A nanobody against a DUF4365 domain-containing protein

A surface that sets carboxylates beside aromatic rings poses two chemical problems at once. Nonpolar groups benefit from being covered, whereas acidic groups give up water at a cost and need polar partners in return. The site considered here, on a DUF4365 domain-containing protein from Actinomycetes, was a largely helical surface of this kind. All structures and effects on binding were computed rather than measured, and they may be mistaken.

Target sequence: MSDAASWQKERASYAHLLWLATQAGYRVADWTPDIDGVDATLRDGGLMVDLQLKCTMRPRVVDGDYAFDLDVATYNKLRDPLRSAPGYLALMIIDPDIEKWIVHDPQGVSLAVQGYWAVLQDEPPPVGKKRTAIRLPRHQVLDKAALDAMFDFSREMAQFGLGRGARA

Starting nanobody: QLQLVESGGGLVQPGGSLRLSCEASGFTVSDLNNYWYRQAPGKQRELVAFILTFGVIGYADSVKGRFTISRDNAKNTVYLQMNSLRPEDTAIYYCVTKVTINRPITEYWGKGTPVTVSS

Here is the predicted structure of the unmutated complex.
């Protein structure tokens, strides 16, 4: 069985995000893995969004939505209203067969990855002690329109003065 | 062409409630970003609330907890429910739609609906 290692799945998730961000005209900033539960920060000038990237080869569906159990510590960091950049969860669904991840043909290269996203900014406290279930609507595909929508939120929050992380 | 028509404004006592409506034509409200702005006499226009595509919502600090933005796709209408109104909420309220895929960003503004909060 050709199960991918955890680091390979994480890198495939990054590759997908980097491709999308590049296509959309957004920069990907470097980050330190041990800071604030963020795997990637995207930039558009002075505007930023923060993403946690999670990966599965076996997505779970609940009432038509994808569902993912996120650890409570990460959830609390990303929902914090004091964040300077709004926090999002991106769930990458990757083909179980690593040999199928990349398809070459005369027209180019395809990556067998699909992403979905959910807003975590300002979400209520978690109901579980260790993990909390996050629903990702299946129509919220991680694509250019999704990144544009995330930056629309950052743009509008910037108009409220002290920025996106200020207390009400 | 895109058109926005506000209604529901009026005179109300402090602590009262009003619901503003913004009926849209020429587009579906859930497809674009929707906003409420207000302008008090002698002040600049300020953003009050927004509801973006995919349902992302934000509020100005001065109204958070008292105002609620929503939309009804069947009626193609955006609402602003205003509770616990204060005299400082007195302003003309504008419904706004922005098309952020355009460069420059295209803004469509309604004519506004006046709200007066006084004893």
């Amino acid at each position: 069985m050709s199960d991918a290692a955890s680091w390979q799945k994480e890198r495939a998730s990054y590759a997908h995000l980097l491709w999308l961000a590049t296509q959309a005209g957004y920069r990907v900033a470097d980050w330190t893995p041990d800071i604030d539960g963020v795997d990637a920060t995207l930039r558009d000038g002075g505007l930023m969004v923060d993403l946690q990237l999670k990966c599965t080869m076996r997505p779970r569906v609940v009432d038509g939505d994808y569902a993912f159990d996120l650890d409570v510590a990460t959830y609390n960091k990303l929902r914090d209203p004091l964040r300077s950049a709004p926090g999002y969860l991106a769930l990458m669904i990757i083909d179980p067969d690593i040999e199928k991840w990349i398809v070459h043909d005369p027209q180019g290269v395809s990556l067998a990855v699909q992403g979905y996203w959910a807003v975590l900014q300002d979400e209520p406290p978690p109901v579980g002690k260790k993990r909390t279930a996050i629903r990702l609507p299946r129509h919220q595909v991680l694509d250019k329109a999704a990144l544009d929508a995330m930056f629309d939120f950052s743009r509008e929050m910037a108009q409220f003065g002290l920025g996106r992380g200020a207390r009400a | 062409q895109l058109q926005l028509v506000e209604s529901g404004g009026g005179l109300v006592q402090p602590g009262g409630s009003l619901r503003l409506s913004c009926e849209a034509s020429g587009f579906t409200v859930s497809d674009l970003n929707n906003y409420w702005y207000r302008q008090a006499p002698g002040k600049q226009r300020e953003l009050v609330a927004f509801i973006l595509t995919f349902g992302v919502i934000g509020y100005a600090d001065s109204v958070k907890g008292r105002f609620t933005i929503s939309r009804d796709n069947a009626k193609n209408t955006v609402y602003l429910q205003m509770n616990s109104l204060r005299p400082e909420d007195t302003a003309i309220y504008y419904c706004v739609t922005k098309v952020t895929i355009n460069r420059p960003i295209t803004e469509y503004w309604g004519k506004g609906t006046p709200v007066t909060v006084s004893s």

Residues were numbered sequentially along each chain, without an antibody numbering scheme. At the start, the nanobody's N33 (CDR1) and T100 (CDR3) hydrogen bonded to target D152, while its Y35 and K98 engaged target E156. In CDR2, F50, L52 and V56 gathered around target F153, and F54 lay against target W117, Q140 and A149. Framework residues L47 and A60 covered target F160. Each variant was made by swapping nanobody residues in the best design so far, called the reference, and was compared with it.

The first variant combined L to A at position 52 with T to L at position 100, and it scored far below the reference. L52 had rested against target D152 and F153, and T100 had hydrogen bonded to D152. The variant could not be placed reliably on the target. Replacing a hydroxyl with hydrocarbon beside a carboxylate may have been costly, but the two swaps were not separated.

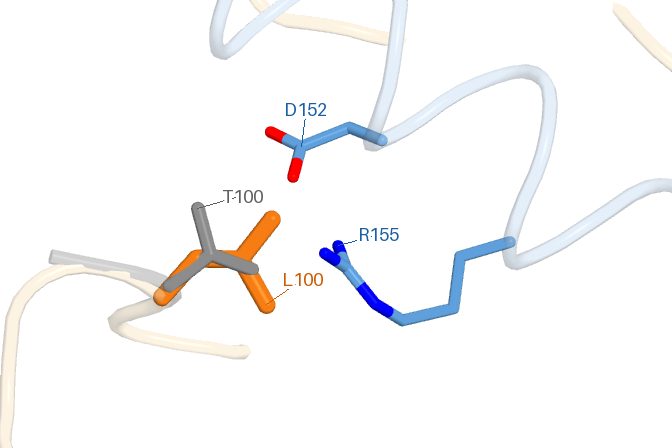
T to L at position 100 near target D152 and R155, with the variant laid onto the earlier pose, the old side chain in gray, the new one in orange and target residues in blue. Here and below, any dashes link polar atoms that lie close in one sampled model; the text counts only contacts that most of the models share.

Swapping K to H at position 98, in CDR3, gave a large predicted loss. The lysine had formed a salt bridge with target E156, and no dependable binding geometry emerged for the variant. Histidine is shorter and mostly uncharged at neutral pH, so it was probably a poor partner for the glutamate.

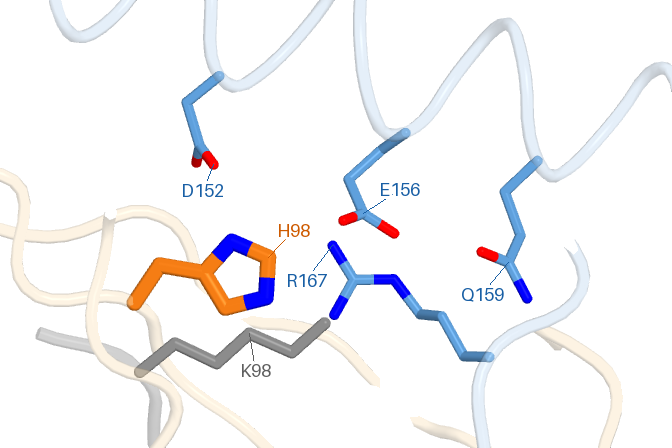
K to H at position 98, with target D152, E156, Q159 and R167.

V to A at position 56, in CDR2, was predicted to improve binding. Valine had touched target V119 and F153, whereas alanine reached only F153, and the salt bridge from nanobody K98 to target E156 disappeared. These lost contacts did not explain the gain, although a smaller side chain may have let the loop settle more comfortably. The A56 variant became the reference.

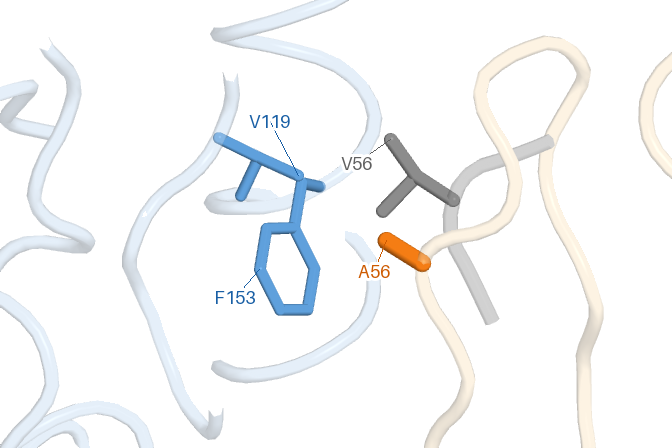
V to A at position 56, with target V119 and F153.

With L to K at position 52, the nanobody was much less likely to bind, by the model. Leucine had lain against target D152 and F153, and the lysine variant had no well-defined placement. Although the aspartate offered a possible partner, burying a charge beside the phenylalanine ring may have cost more than pairing could repay.

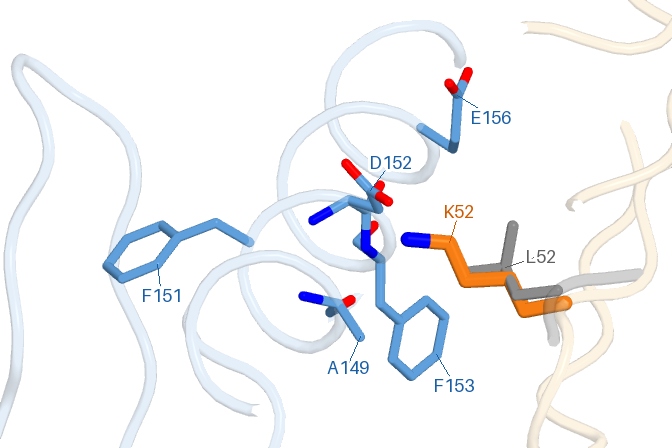
L to K at position 52, laid onto the earlier pose, with target A149, D152, F153 and E156.

L to A at position 52, together with R to K at position 103 in CDR3, scored above the reference. Alanine kept the contact with target F153 but not with D152, and neither residue at 103 engaged the target steadily. Nanobody I57 gained a backbone hydrogen bond to target Q121 and K98 recovered its salt bridge, while N33 and T100 lost their hydrogen bonds to target D152. The gain could not be assigned to either swap, but alanine at 52 was evidently tolerated in this setting. Both swaps were carried forward.

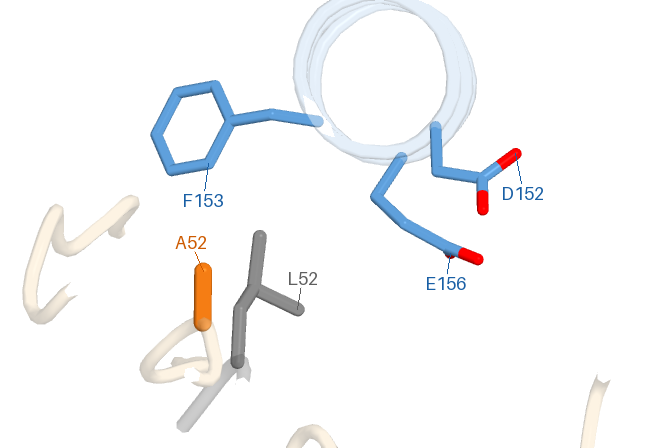
L to A at position 52, with target D152, F153 and E156.

F to L at position 54, in CDR2, was predicted to be severely damaging. In the reference, the ring sat among target Y88, W117, V119, A149 and F153. With leucine, the model found no convincing complex. Hydrophobicity alone therefore seemed insufficient, perhaps because this aromatic pocket needed a broad, flat side chain to fill it.

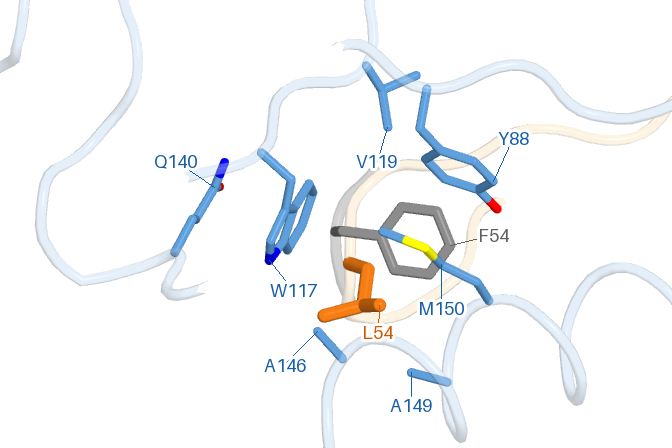
F to L at position 54, with target Y88, W117, V119 and A149.

Pairing A to V at position 56 with V to E at position 99, in CDR3, produced a large predicted loss. A56 had been touching target P86 and F153, V99 had no lasting target contact, and the variant's placement was uncertain. The valine reversed an earlier favorable swap, and the glutamate added negative charge to a loop facing an acidic surface. Either or both could have been responsible.

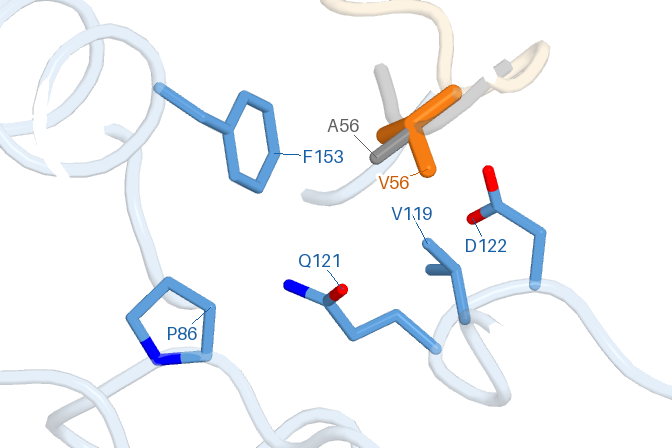
A to V at position 56, with target P86, V119, Q121 and F153.

Adjacent CDR2 swaps, I to Y at position 57 and G to F at position 58, were predicted to impair binding. Y57 kept the backbone hydrogen bond to target Q121, lay against Q121 and D122, and hydrogen bonded to D122. F58 pressed against target F153, M157 and F160, which glycine had only grazed. However, the nanobody shifted, and its F50 lost contact with target M157 and F160. The new ring appeared to compete for a surface that was already covered.

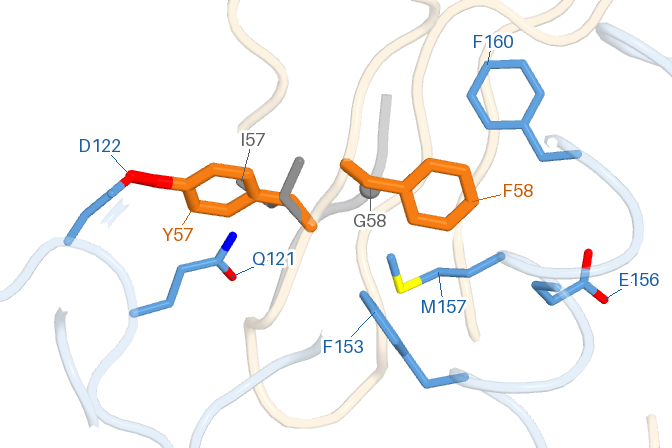
I to Y at position 57 and G to F at position 58, with target Q121, D122, F153, M157 and F160.

Y to K at position 35, in CDR1, scored far below the reference. Tyrosine had lain against target E156 and hydrogen bonded to it, while lysine stayed in contact and formed a salt bridge. Nanobody L47 gained contact with target Q159, but A52 lost target F153. The new ion pair apparently could not replace the shape and rigidity of the ring, perhaps because nanobody K98 already supplied a countercharge.

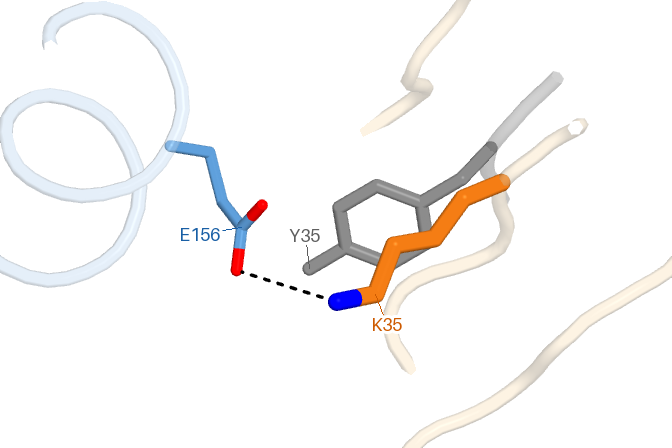
Y to K at position 35, with target E156.

A variant carrying A to L at position 52, K to R at position 103 and P to R at position 104 was predicted to be advantageous. The nanobody shifted on the target, with L52 retaining the F153 contact. Whereas K103 had lacked a steady partner, R103 lay against target G25 and Y26, hydrogen bonded to the G25 backbone, formed a salt bridge with D44 and bonded through its own backbone to D148. Position 104 made no stable contact before or after. Nanobody N33 regained its bond to target D152, L47 met target Q159 and T100 met target D148, while I57 lost its bond to target Q121.

This variant became the reference. Because two of its swaps restored starting residues, it differed from the earlier A56 reference only at position 104. That comparison suggested an indirect effect, in which replacing the rigid proline let CDR3 bring R103 to the target, although the added positive charge may also have helped.

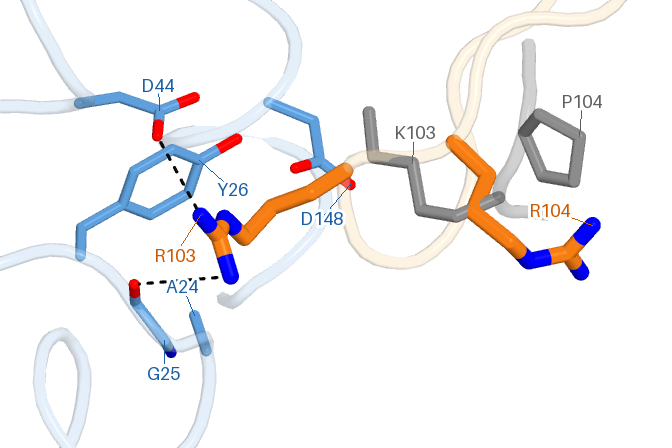
K to R at position 103 and P to R at position 104, with the old binder laid onto the new pose beside target G25, Y26, D44 and D148.

T to N at position 100 with N to L at position 102 gave a predicted loss. N100 kept threonine's contacts with target D148 and D152 and added a hydrogen bond to the D148 backbone. L102 retained a backbone bond to D148 but merely touched target K144, to which asparagine had hydrogen bonded. Nanobody R103 also lost its backbone bond to D148, and F50 lost target M157. These losses plausibly outweighed the new bond, though neither swap was tested alone.

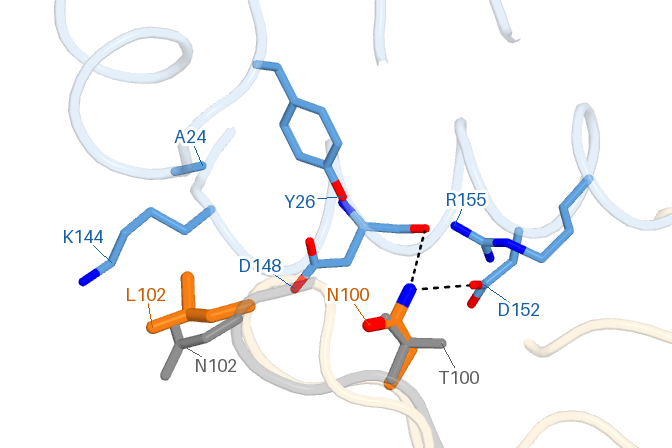
T to N at position 100 and N to L at position 102, with target K144, D148 and D152.

Combining Y to R at position 35 with L to I at position 52 was predicted to impair binding severely. Y35 had hydrogen bonded to target E156 and L52 had touched target F153, but the variant's contacts could not be assigned reliably. The result echoed that of lysine at 35, although the branching of isoleucine could also have contributed.

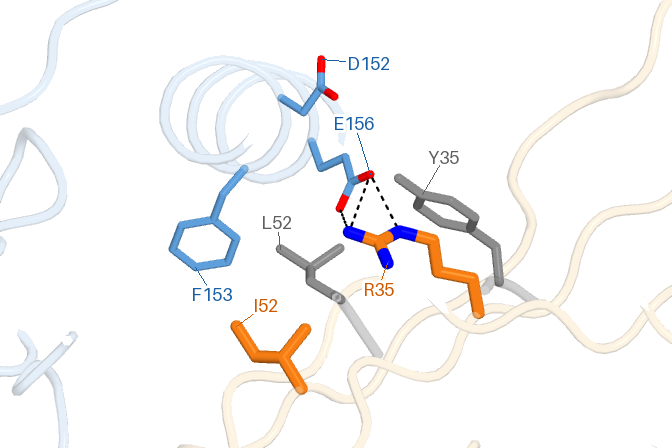
Y to R at position 35 and L to I at position 52, with target D152, F153 and E156.

By the model, R to Y at position 103 made the nanobody far less likely to bind. Arginine had linked target G25, Y26, D44 and D148, and no trustworthy arrangement was found with tyrosine. A neutral, rigid ring presumably could not reproduce both the salt bridge to D44 and the hydrogen bond to the G25 backbone.

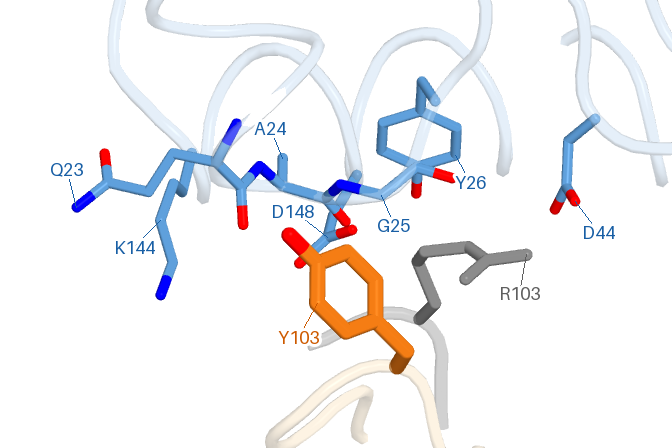
R to Y at position 103, laid onto the earlier pose, with target G25, Y26, D44 and D148.

K to Y at position 98 scored far below the reference. The swap removed the side chain that formed a salt bridge with target E156 and left the binding geometry unresolved. Together with the histidine result, this suggested that the position needed a long, positively charged side chain, and that a ring capable of hydrogen bonding was not enough.

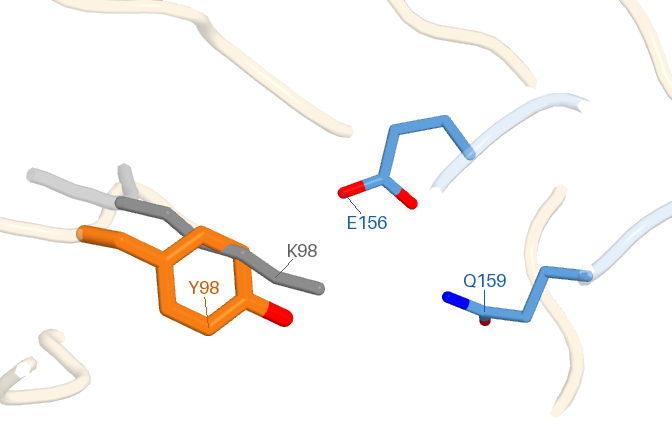
K to Y at position 98, laid onto the earlier pose, with target E156 and Q159.

F to Y at position 54 was predicted to be damaging. Tyrosine stayed against target Y88, W117, V119 and A149 and added hydrogen bonds to Y88 and the A149 backbone, but it no longer touched F153. Nanobody L52 gained contact with target D152. The new bonds may not have repaid the lost aromatic contact and the cost of removing the hydroxyl from water.

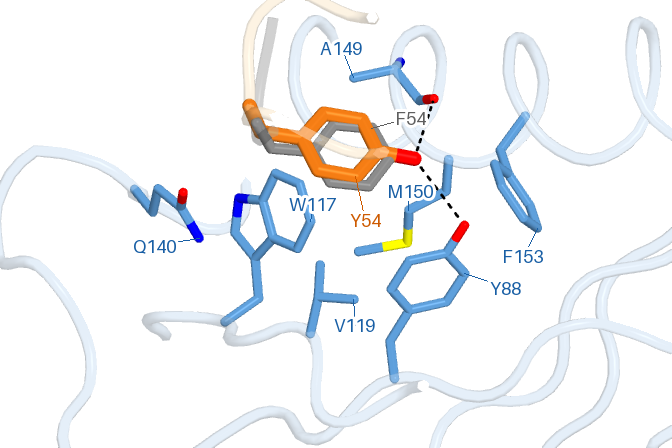
F to Y at position 54, with target Y88, W117, V119, A149 and F153.

N to K at position 33, in CDR1, brought a large predicted loss. Asparagine had hydrogen bonded to target D152, and the model could not settle on a complex for the variant. Despite its complementary charge, lysine was probably too long for a space that suited a short amide.

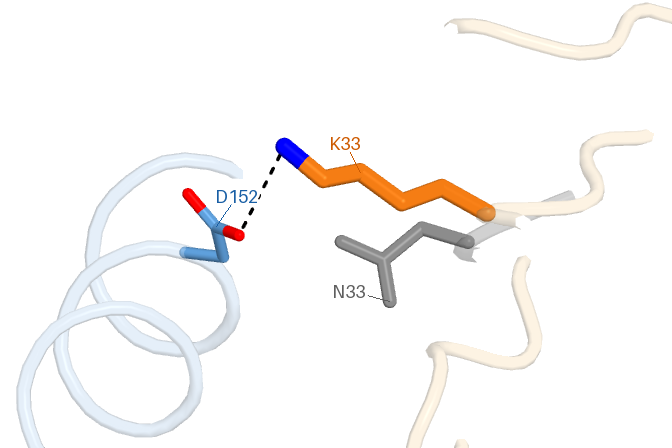
N to K at position 33, with target D152.

The best design overall was the reference that introduced R104. It scored far above the starting nanobody, and its interface was predicted with confidence. Its only net swaps were V to A at position 56 and P to R at position 104.

Final nanobody: QLQLVESGGGLVQPGGSLRLSCEASGFTVSDLNNYWYRQAPGKQRELVAFILTFGAIGYADSVKGRFTISRDNAKNTVYLQMNSLRPEDTAIYYCVTKVTINRRITEYWGKGTPVTVSS

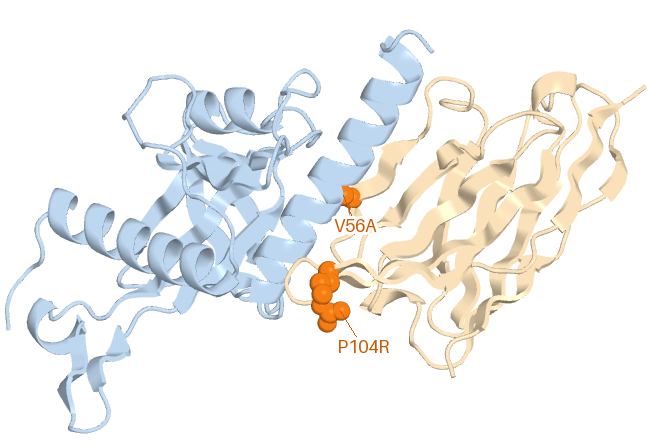
The whole final complex, with the target in pale blue, the nanobody in pale orange and the side chains that differ from the start as orange spheres.

On the nonpolar part of this target, the predictions favored a binder with phenylalanine at 54 in the pocket lined by target Y88, W117 and V119, and with F50, L47 and A60 covering the helical surface around target F160. Beside target F153, they favored a small alanine at 56 and accepted leucine or alanine at 52, depending on the other residues. On the polar part, they favored short neutral side chains at 33 and 100 for target D152, tyrosine at 35 and lysine at 98 for target E156, and asparagine at 102 for target K144. Arginine at 103 reached target D44 when arginine replaced proline at 104.

The predictions disfavored lysine at 33, 35 or 52 despite the nearby acids, rings in place of K98 or R103, and either leucine or tyrosine at 54. They also disfavored adding bulk at 57 and 58 together. On the whole, they favored side chains that fitted the available space and preserved their neighbors' contacts over those that simply added charge or hydrogen bonds.